Researcher: The target is an ester cyclase with this sequence: MTTQEIIDRNKTTVMAFLEGTHSPDIEDVRIIDDTVSPDIVCHGFPGFPNGEFFDRESYKAFFRVFRESFSDMSFTVHALVAIEAFVSAHWEIHATHSGEFQGIAPDGARVVFDGVALYRMRDGTIAETWLTIHEPMLMAQLGRSAEAA

The starting design is a 65-residue minibinder: PLTDRERLEQLDRMQRAIMVEKLIEAMEASGGDAERVERDALRLAREAQELQREMLEIIARLRAQ

Structure prediction before any mutation:
């Protein structure tokens, strides 16, 4: 494969992963089996020791819990940039706070937050992930809505 | 010295600059030099993760109050 063909394949893999893991159908977390390496290394994930985990089942569990906390989700990719070995995505989420998140009871507020993920690619699958969420932006919306209510 | 809330805001601005601006710009500007971008992208990602870790520690302190 040419370098550009590899880049195009890797962008396709990452978009399938992002769309599948953020779809309204909870069964789409199975997309992880098709898009993520069984030897996946993940960094920056709230709720894990040191923000890390090392298997696809933990990755699926993360998204299942996330979807229990935030419903009616709208997911947008603002930028998707790639070289042969890496893909980076800047994304934004609009959702309803409908379940407990980090000990904060839901109040049904609409929230907006964004983040960036970096993906190391190997053999057409995601082999390593670095997740960064704008935590203060999200927290400000959760805490203030609960106080105002 | 900064309050916890002021430090959290400062860290958020630094993290956004790394992740949303510098990382994506480094990827776009590479000209396809995989070794350079791999090194720079990983360094920036790890710097952003360190800031996130510090922010999570501050958040935990604020919630314990």
């Amino acid at each position: 494969m040419t370098t550009q063909e590899i880049i195009d394949r890797n962008k396709t893999t990452v978009m399938a992963f992002l769309e599948g893991t953020h779809s309204p159908d909870i069964e789409d977390v199975r997309i992880i089996d098709d898009t993520v390496s069984p030897d996946i290394v993940c960094h920056g994930f709230p709720g894990f020791p040191n923000g890390e985990f090392f298997d696809r089942e933990s990755y699926k569990a993360f998204f299942r819990v996330f979807r229990e906390s935030f419903s009616d989700m709208s997911f947008t990719v603002h930028a998707l940039v790639a070289i042969e070995a890496f893909v980076s995505a800047h994304w934004e989420i609009h959702a309803t706070h409908s379940g407990e998140f980090q000990g904060i009871a839901p109040d049904g507020a609409r929230v907006v937050f964004d983040g960036v993920a970096l993906y190391r690619m190997r053999d057409g699958t995601i082999a390593e992930t670095w997740l960064t969420i704008h935590e203060p932006m999200l927290m400000a919306q959760l805490g203030r809505s609960a106080e105002a209510a | 010295p900064l309050t916890d809330r002021e430090r959290l805001e400062q860290l958020d601005r630094m993290q956004r600059a790394i992740m949303v601006e510098k990382l994506i710009e480094a990827m776009e500007a590479s000209g396809g030099d995989a070794e350079r971008v791999e090194r720079d992208a990983l360094r920036l990602a790890r710097e952003a993760q360190e800031l996130q870790r510090e922010m999570l520690e501050i958040i935990a302190r604020l919630r314990a109050q």

Where does it sit?

Modeller: Its two helices lie across the target's strands and reach a helix around target Pro136. Binder Met27 rests on the patch spanning target Val81 to Ser88, while binder Arg16 and Glu38 form salt bridges with target Asp114 and Arg120. All structures and outcomes here are computed, not measured.

Researcher: Take that as the working design, and imagine phenylalanine in place of Met27, in its first helix. How does affinity compare?

Modeller: It is predicted to be higher. The ring keeps methionine's contacts with target Val81, Ala82, Phe86, Val87 and Ser88 and adds Leu118. A broad aromatic side chain probably covers this mostly nonpolar patch better, although binder Arg16 loses its salt bridge. This becomes the working design.

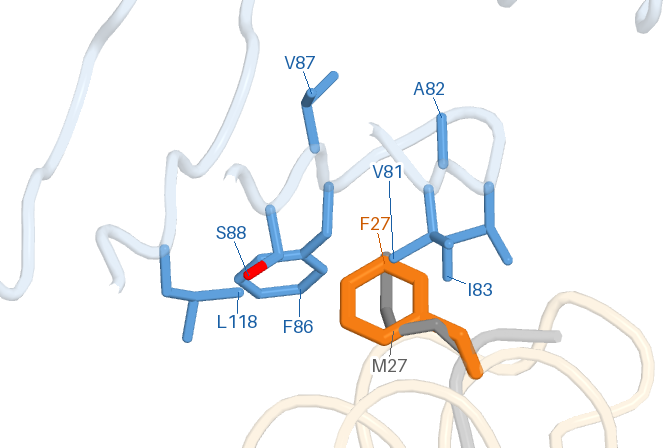
Phenylalanine (orange) in place of Met27 (gray), with target residues including Val81, Phe86 and Leu118 in blue. Each close-up shows one of several predicted models, with close polar atoms joined by dashes; the description keeps to bonds found in a majority of the models.

Researcher: Does a variant with tryptophan in place of Gly32, in the loop, and methionine in place of Gln52, in the second helix, outperform it?

Modeller: No, it is predicted to underperform. Tryptophan rests against target Ile83, which glycine only grazes. Methionine gives up glutamine's packing on target Pro136 and merely brushes Ile133 and Glu135. That loss may matter, but either substitution could be responsible. Neither is kept.

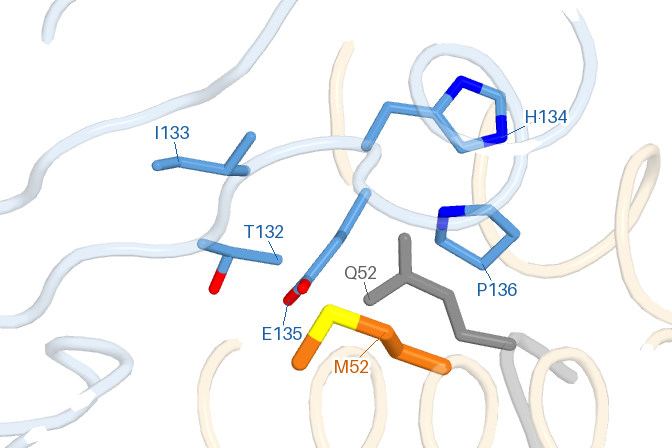
Methionine in place of Gln52, beside target Ile133, Glu135 and Pro136.

Researcher: Which way does affinity move with isoleucine in place of Ser30 and leucine in place of Arg63, late in the first and second helices respectively?

Modeller: Predicted affinity stays put, as does the working design. Position 30 loses a glancing contact with target Ile83, and position 63 trades a hydrogen bond to the backbone of target Leu142 for a light touch on Met139. New packing elsewhere, on target Pro136 and Thr132, may compensate.

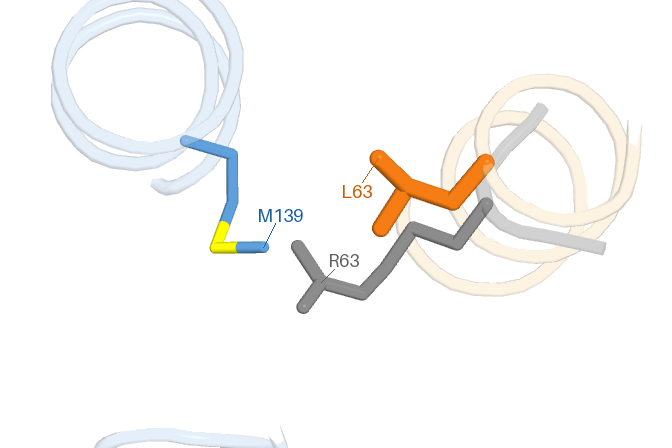
Leucine in place of Arg63 near target Met139, with the old binder overlaid on the new pose.

Researcher: Suppose the only change is serine in place of Asp12, in the first helix. How does that compare?

Modeller: Computed affinity is comparable. Aspartate hydrogen-bonds to target His134, whereas serine finds no lasting partner. That bond seems dispensable here, perhaps because binder Arg16 regains its salt bridge. Asp12 stays.

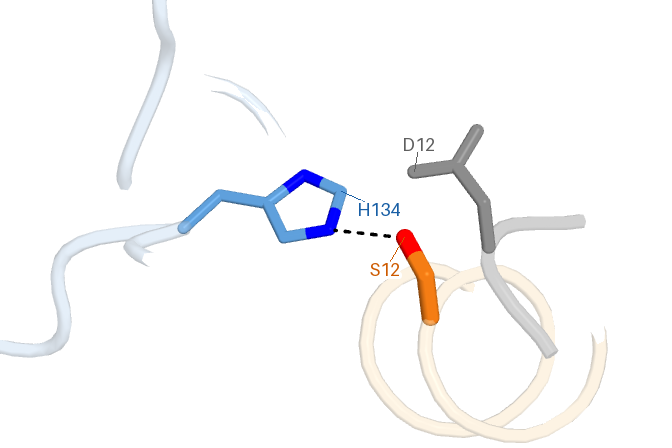
Serine in place of Asp12, near target His134.

Researcher: Does the binder do better with leucine in place of Asp12, tyrosine in place of Gln52 and methionine in place of Ile59?

Modeller: No, it is predicted to do far worse, and the variant is dropped. Leucine exchanges the bond to target His134 for packing on Pro136, while tyrosine leaves Pro136 and hydrogen-bonds to Glu135. Methionine, further along the second helix, touches target Pro136 and Met139 as isoleucine does. These exchanges don't explain so large a fall.

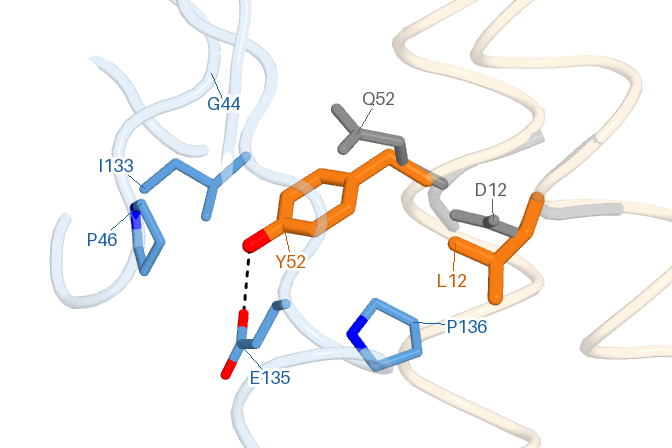
Tyrosine in place of Gln52 and leucine in place of Asp12 near target Glu135 and Pro136, with the old binder overlaid on the new pose.

Researcher: Where does affinity go with tyrosine in place of Gly32?

Modeller: Essentially nowhere, in the prediction. The ring reaches from the loop to target Ile7 and Ile83, while binder Val20 loses target His90. The added contact brings no net benefit, so glycine remains.

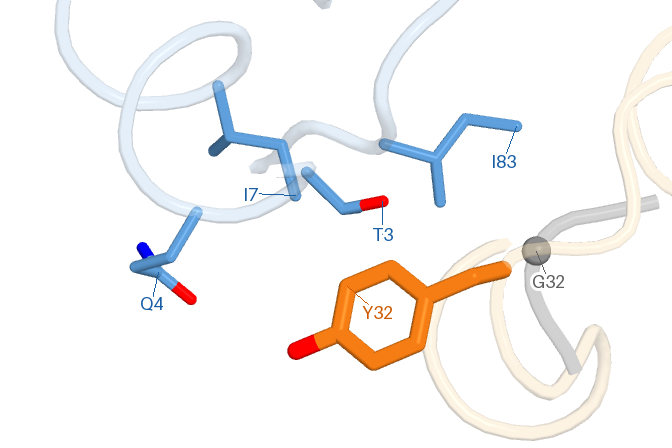
Tyrosine in place of Gly32, near target Ile7 and Ile83.

Researcher: Picture glutamine in place of Ile59. How does that compare with the working design?

Modeller: Its modelled affinity is higher. Isoleucine lies against target Pro136 and Met139. Glutamine keeps the Pro136 contact and hydrogen-bonds to that residue's backbone, which a hydrocarbon side chain cannot do. The bond may explain the gain, along with new packing of binder Phe27 on target Ile83 and binder Ala48 on target Thr132. Gln59 is carried forward.

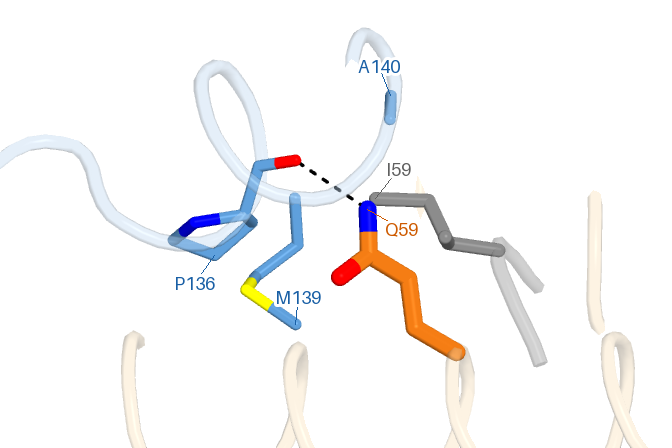
Glutamine in place of Ile59, beside target Pro136, Met139 and Ala140.

Researcher: Is leucine in place of Ala48, in the second helix, an improvement on that?

Modeller: No, predicted performance is on par. Both side chains sit against target Thr132, so the extra bulk finds no new partner. Alanine is retained.

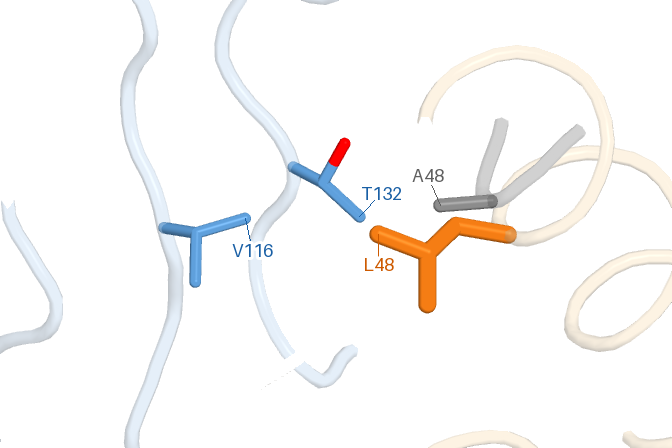
Leucine in place of Ala48, near target Val116 and Thr132.

Researcher: Which direction does affinity take with methionine back in place of Phe27?

Modeller: Sharply downward, by prediction, so Phe27 stays. Methionine loses target Ile83 but still reaches the rest of the patch, including Leu118. Elsewhere, contacts with target Val116, Thr132 and Glu135 are lost, though the Asp114 salt bridge returns. I infer that touching the patch is not enough, and that a rigid ring fits it better than a flexible chain.

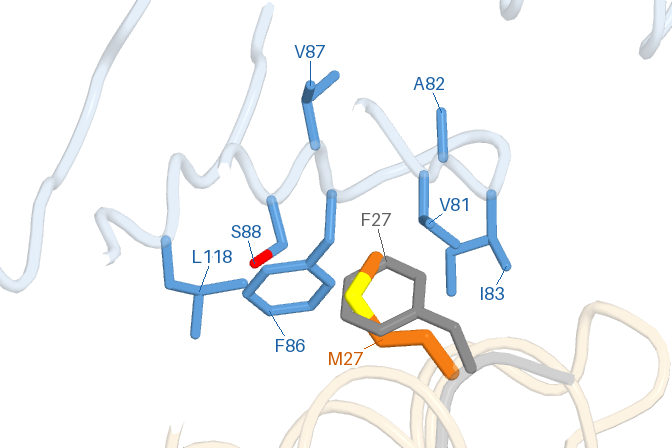
Methionine in place of Phe27, among target Val81, Ile83, Phe86 and Leu118.

Researcher: Imagine isoleucine in place of Leu23, in the first helix, with arginine in place of Gln49, in the second. How does it fare?

Modeller: Higher affinity is expected, and both join the working design. Isoleucine only skims target Ser88 and Val116, where leucine packs against Val116. Arginine replaces a hydrogen bond to the backbone of target Leu131 with a bond and packing on Thr132. Its long stem and polar tip may suit that strand, but neither substitution is tested alone.

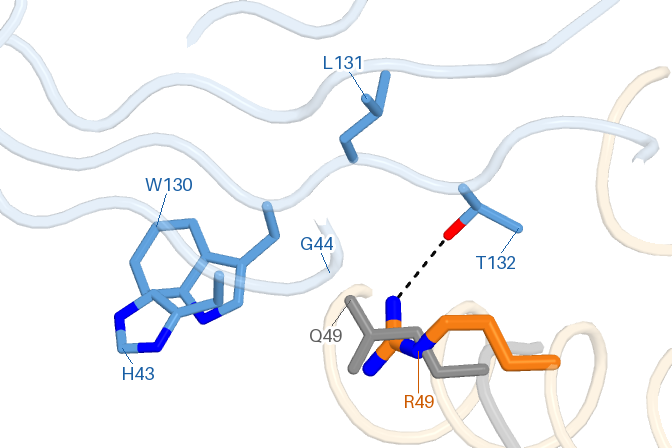
Arginine in place of Gln49, near target Trp130, Leu131 and Thr132.

Researcher: Does a variant with valine in place of Gln15, isoleucine in place of Ala45 and valine in place of Gln59 outperform the working design?

Modeller: Yes, it is predicted to, and all three are kept. In the first helix, Val15 retains packing on target His134 without glutamine's hydrogen bond. In the second, Ile45 reaches target Leu118, whereas alanine only grazes Thr132. Val59 gives up the bond and packing at target Pro136 to lie against Met139 and Ala140. Better nonpolar fit plausibly outweighs the lost bonds, though the credit belongs to the set.

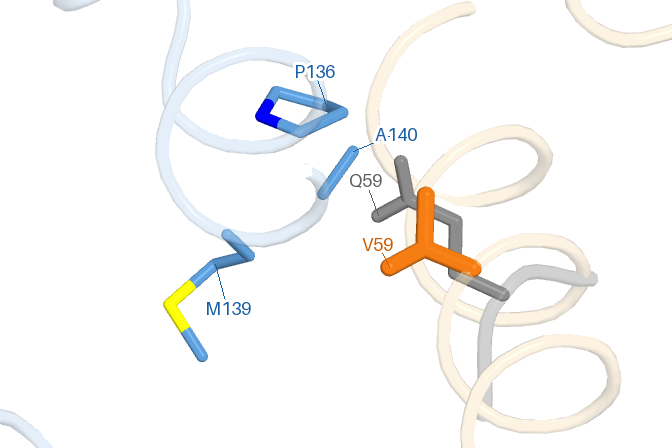
Valine in place of Gln59, beside target Pro136, Met139 and Ala140.

Researcher: How does affinity shift with methionine in place of Leu42 and leucine in place of Gln52, both in the second helix?

Modeller: It holds level in the prediction. Methionine keeps target Trp130 and adds Leu118. Leucine packs against target His134 and Pro136 but forfeits glutamine's hydrogen bonds to His134 and the Ile133 backbone. The first helix also loses some packing, so gains and losses may cancel. Neither is adopted.

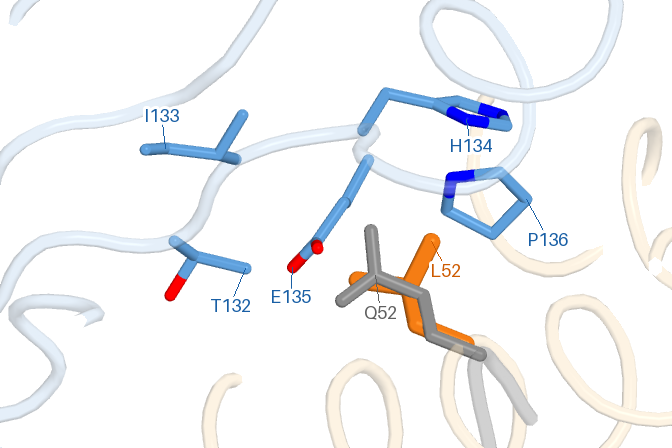
Leucine in place of Gln52, beside target Ile133, His134 and Pro136.

Researcher: Consider tyrosine in place of Val20, in the first helix. How does it compare?

Modeller: Expected affinity is roughly unchanged. Valine hardly reaches target His90, while tyrosine lies against His90 and Asp114 and hydrogen-bonds to the latter. The contacts don't explain why this brings no gain. Val20 stays.

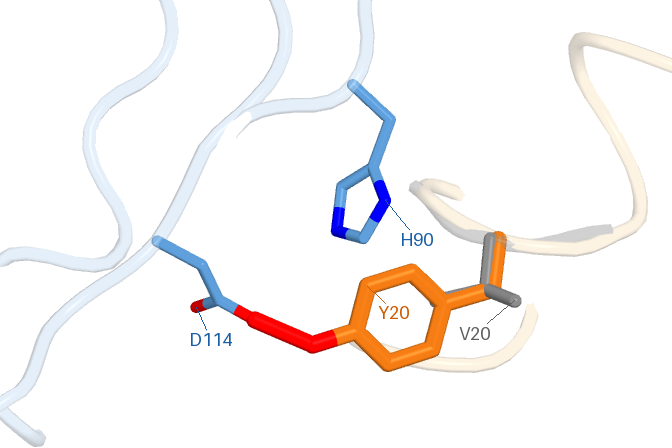
Tyrosine in place of Val20, near target His90 and Asp114.

Researcher: Does tryptophan in place of Gly32, paired with tyrosine in place of Val37, beat the working design?

Modeller: No, it is predicted to bind less well and is set aside. Tryptophan makes no stable target contact. Tyrosine, in the second helix, keeps valine's contacts with target Ile83 and Phe86 and adds Leu118. However, binder Phe27 and Ala41 lose Leu118, and binder Ala34 loses Phe86. Tyrosine may crowd its neighbours, although a cost from tryptophan cannot be excluded.

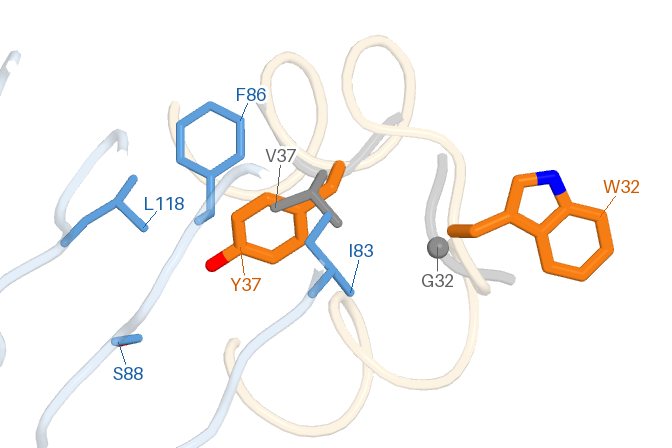
Tyrosine in place of Val37 and tryptophan in place of Gly32, with target Ile83, Phe86 and Leu118.

Researcher: Which way does asparagine in place of Asp12 move affinity?

Modeller: Neither way, as modelled. Both residues hydrogen-bond to target His134 and touch Met137, suggesting that the negative charge is unnecessary. The working design is unchanged.

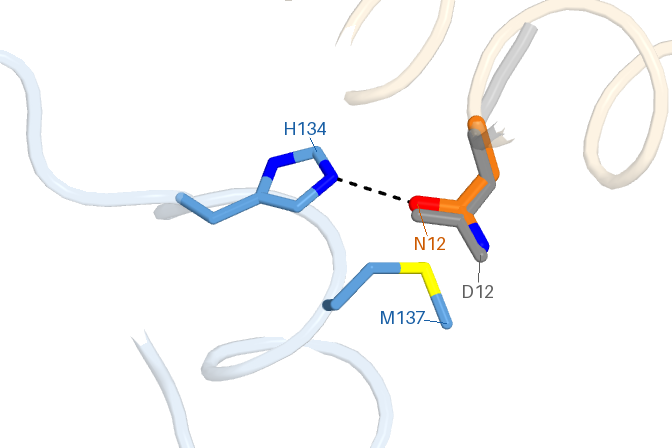
Asparagine in place of Asp12, beside target His134 and Met137.

Researcher: Imagine valine in place of Arg16 and glutamate in place of Phe27, both in the first helix. What happens to affinity?

Modeller: It is predicted to be far lower, so neither is kept. Valine loses the salt bridge to target Asp114 and scarcely reaches His134. Of the ring's target partners, glutamate retains only Ile83. A charge on this nonpolar patch is probably costly, though the two effects are not separated.

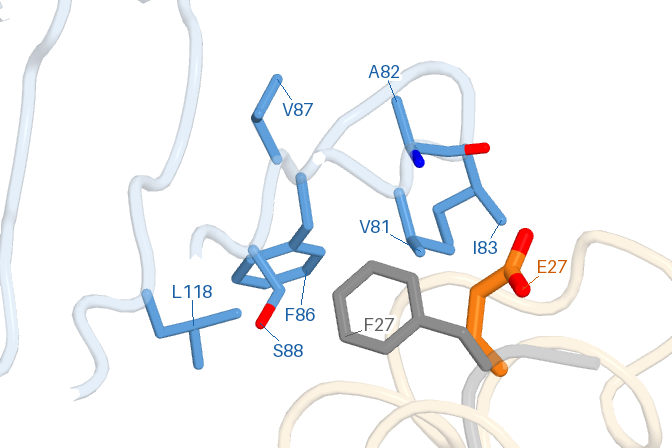
Glutamate in place of Phe27, with target Val81, Ile83, Phe86 and Leu118.

Researcher: Is the binder better with glutamate in place of Ala34, early in the second helix, and methionine in place of Val59?

Modeller: No, computed performance is on par, and neither is adopted. Glutamate keeps target Phe86 and adds Ala85 and a salt bridge to Arg120. Methionine adds target Pro136 to valine's Met139 and Ala140. Contacts lost elsewhere, with target His134 and Met137, may offset these additions.

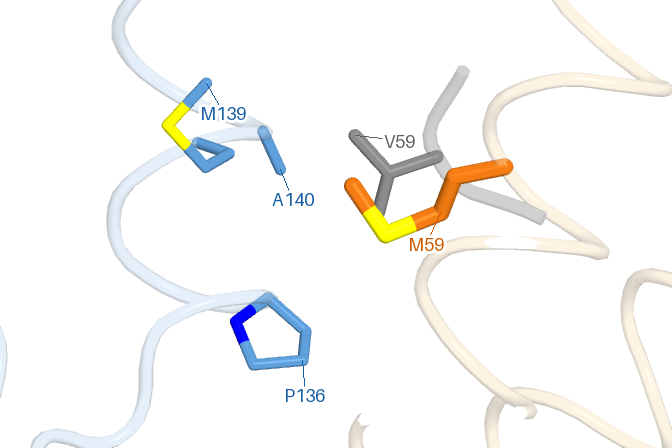
Methionine in place of Val59, beside target Pro136, Met139 and Ala140.

Researcher: Which design ranks best overall?

Modeller: The one carrying Val15, Ile23, Phe27, Ile45, Arg49 and Val59: PLTDRERLEQLDRMVRAIMVEKIIEAFEASGGDAERVERDALRLIREARELQREMLEIVARLRAQ

It is predicted to bind far better than the start, and its interface is modelled with confidence.

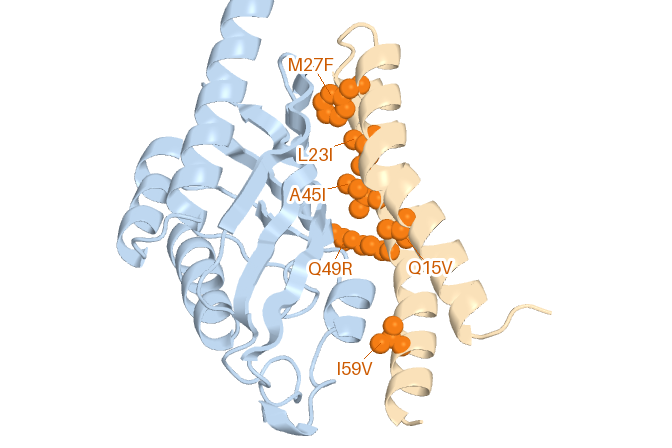
The final complex, with the target pale blue, the binder pale orange and side chains that differ from the start as orange spheres.

Researcher: What does this target want from a binder?

Modeller: The predictions most clearly favor phenylalanine at binder position 27, covering the target patch around Val81, Phe86 and Leu118. As a group, they favor branched nonpolar residues at 15, 45 and 59, against target His134, Leu118 and the Met139 region respectively, although glutamine also serves at 59. Ile23 and Arg49 are favored as a pair, and in the final model they meet target Val116 and the Leu131 backbone.

Polar contacts surround this packing: binder Arg16 and Glu38 pair with target Asp114 and Arg120, and binder Gln52 bonds to target Ile133 and His134. Their separate contributions are untested.

The predictions disfavor methionine at 27, as well as the combinations containing glutamate at 27, tryptophan at 32, tyrosine at 37, or methionine or tyrosine at 52. Larger side chains do not automatically help, since tyrosine at 20 or 32 adds contacts yet leaves predicted affinity about the same.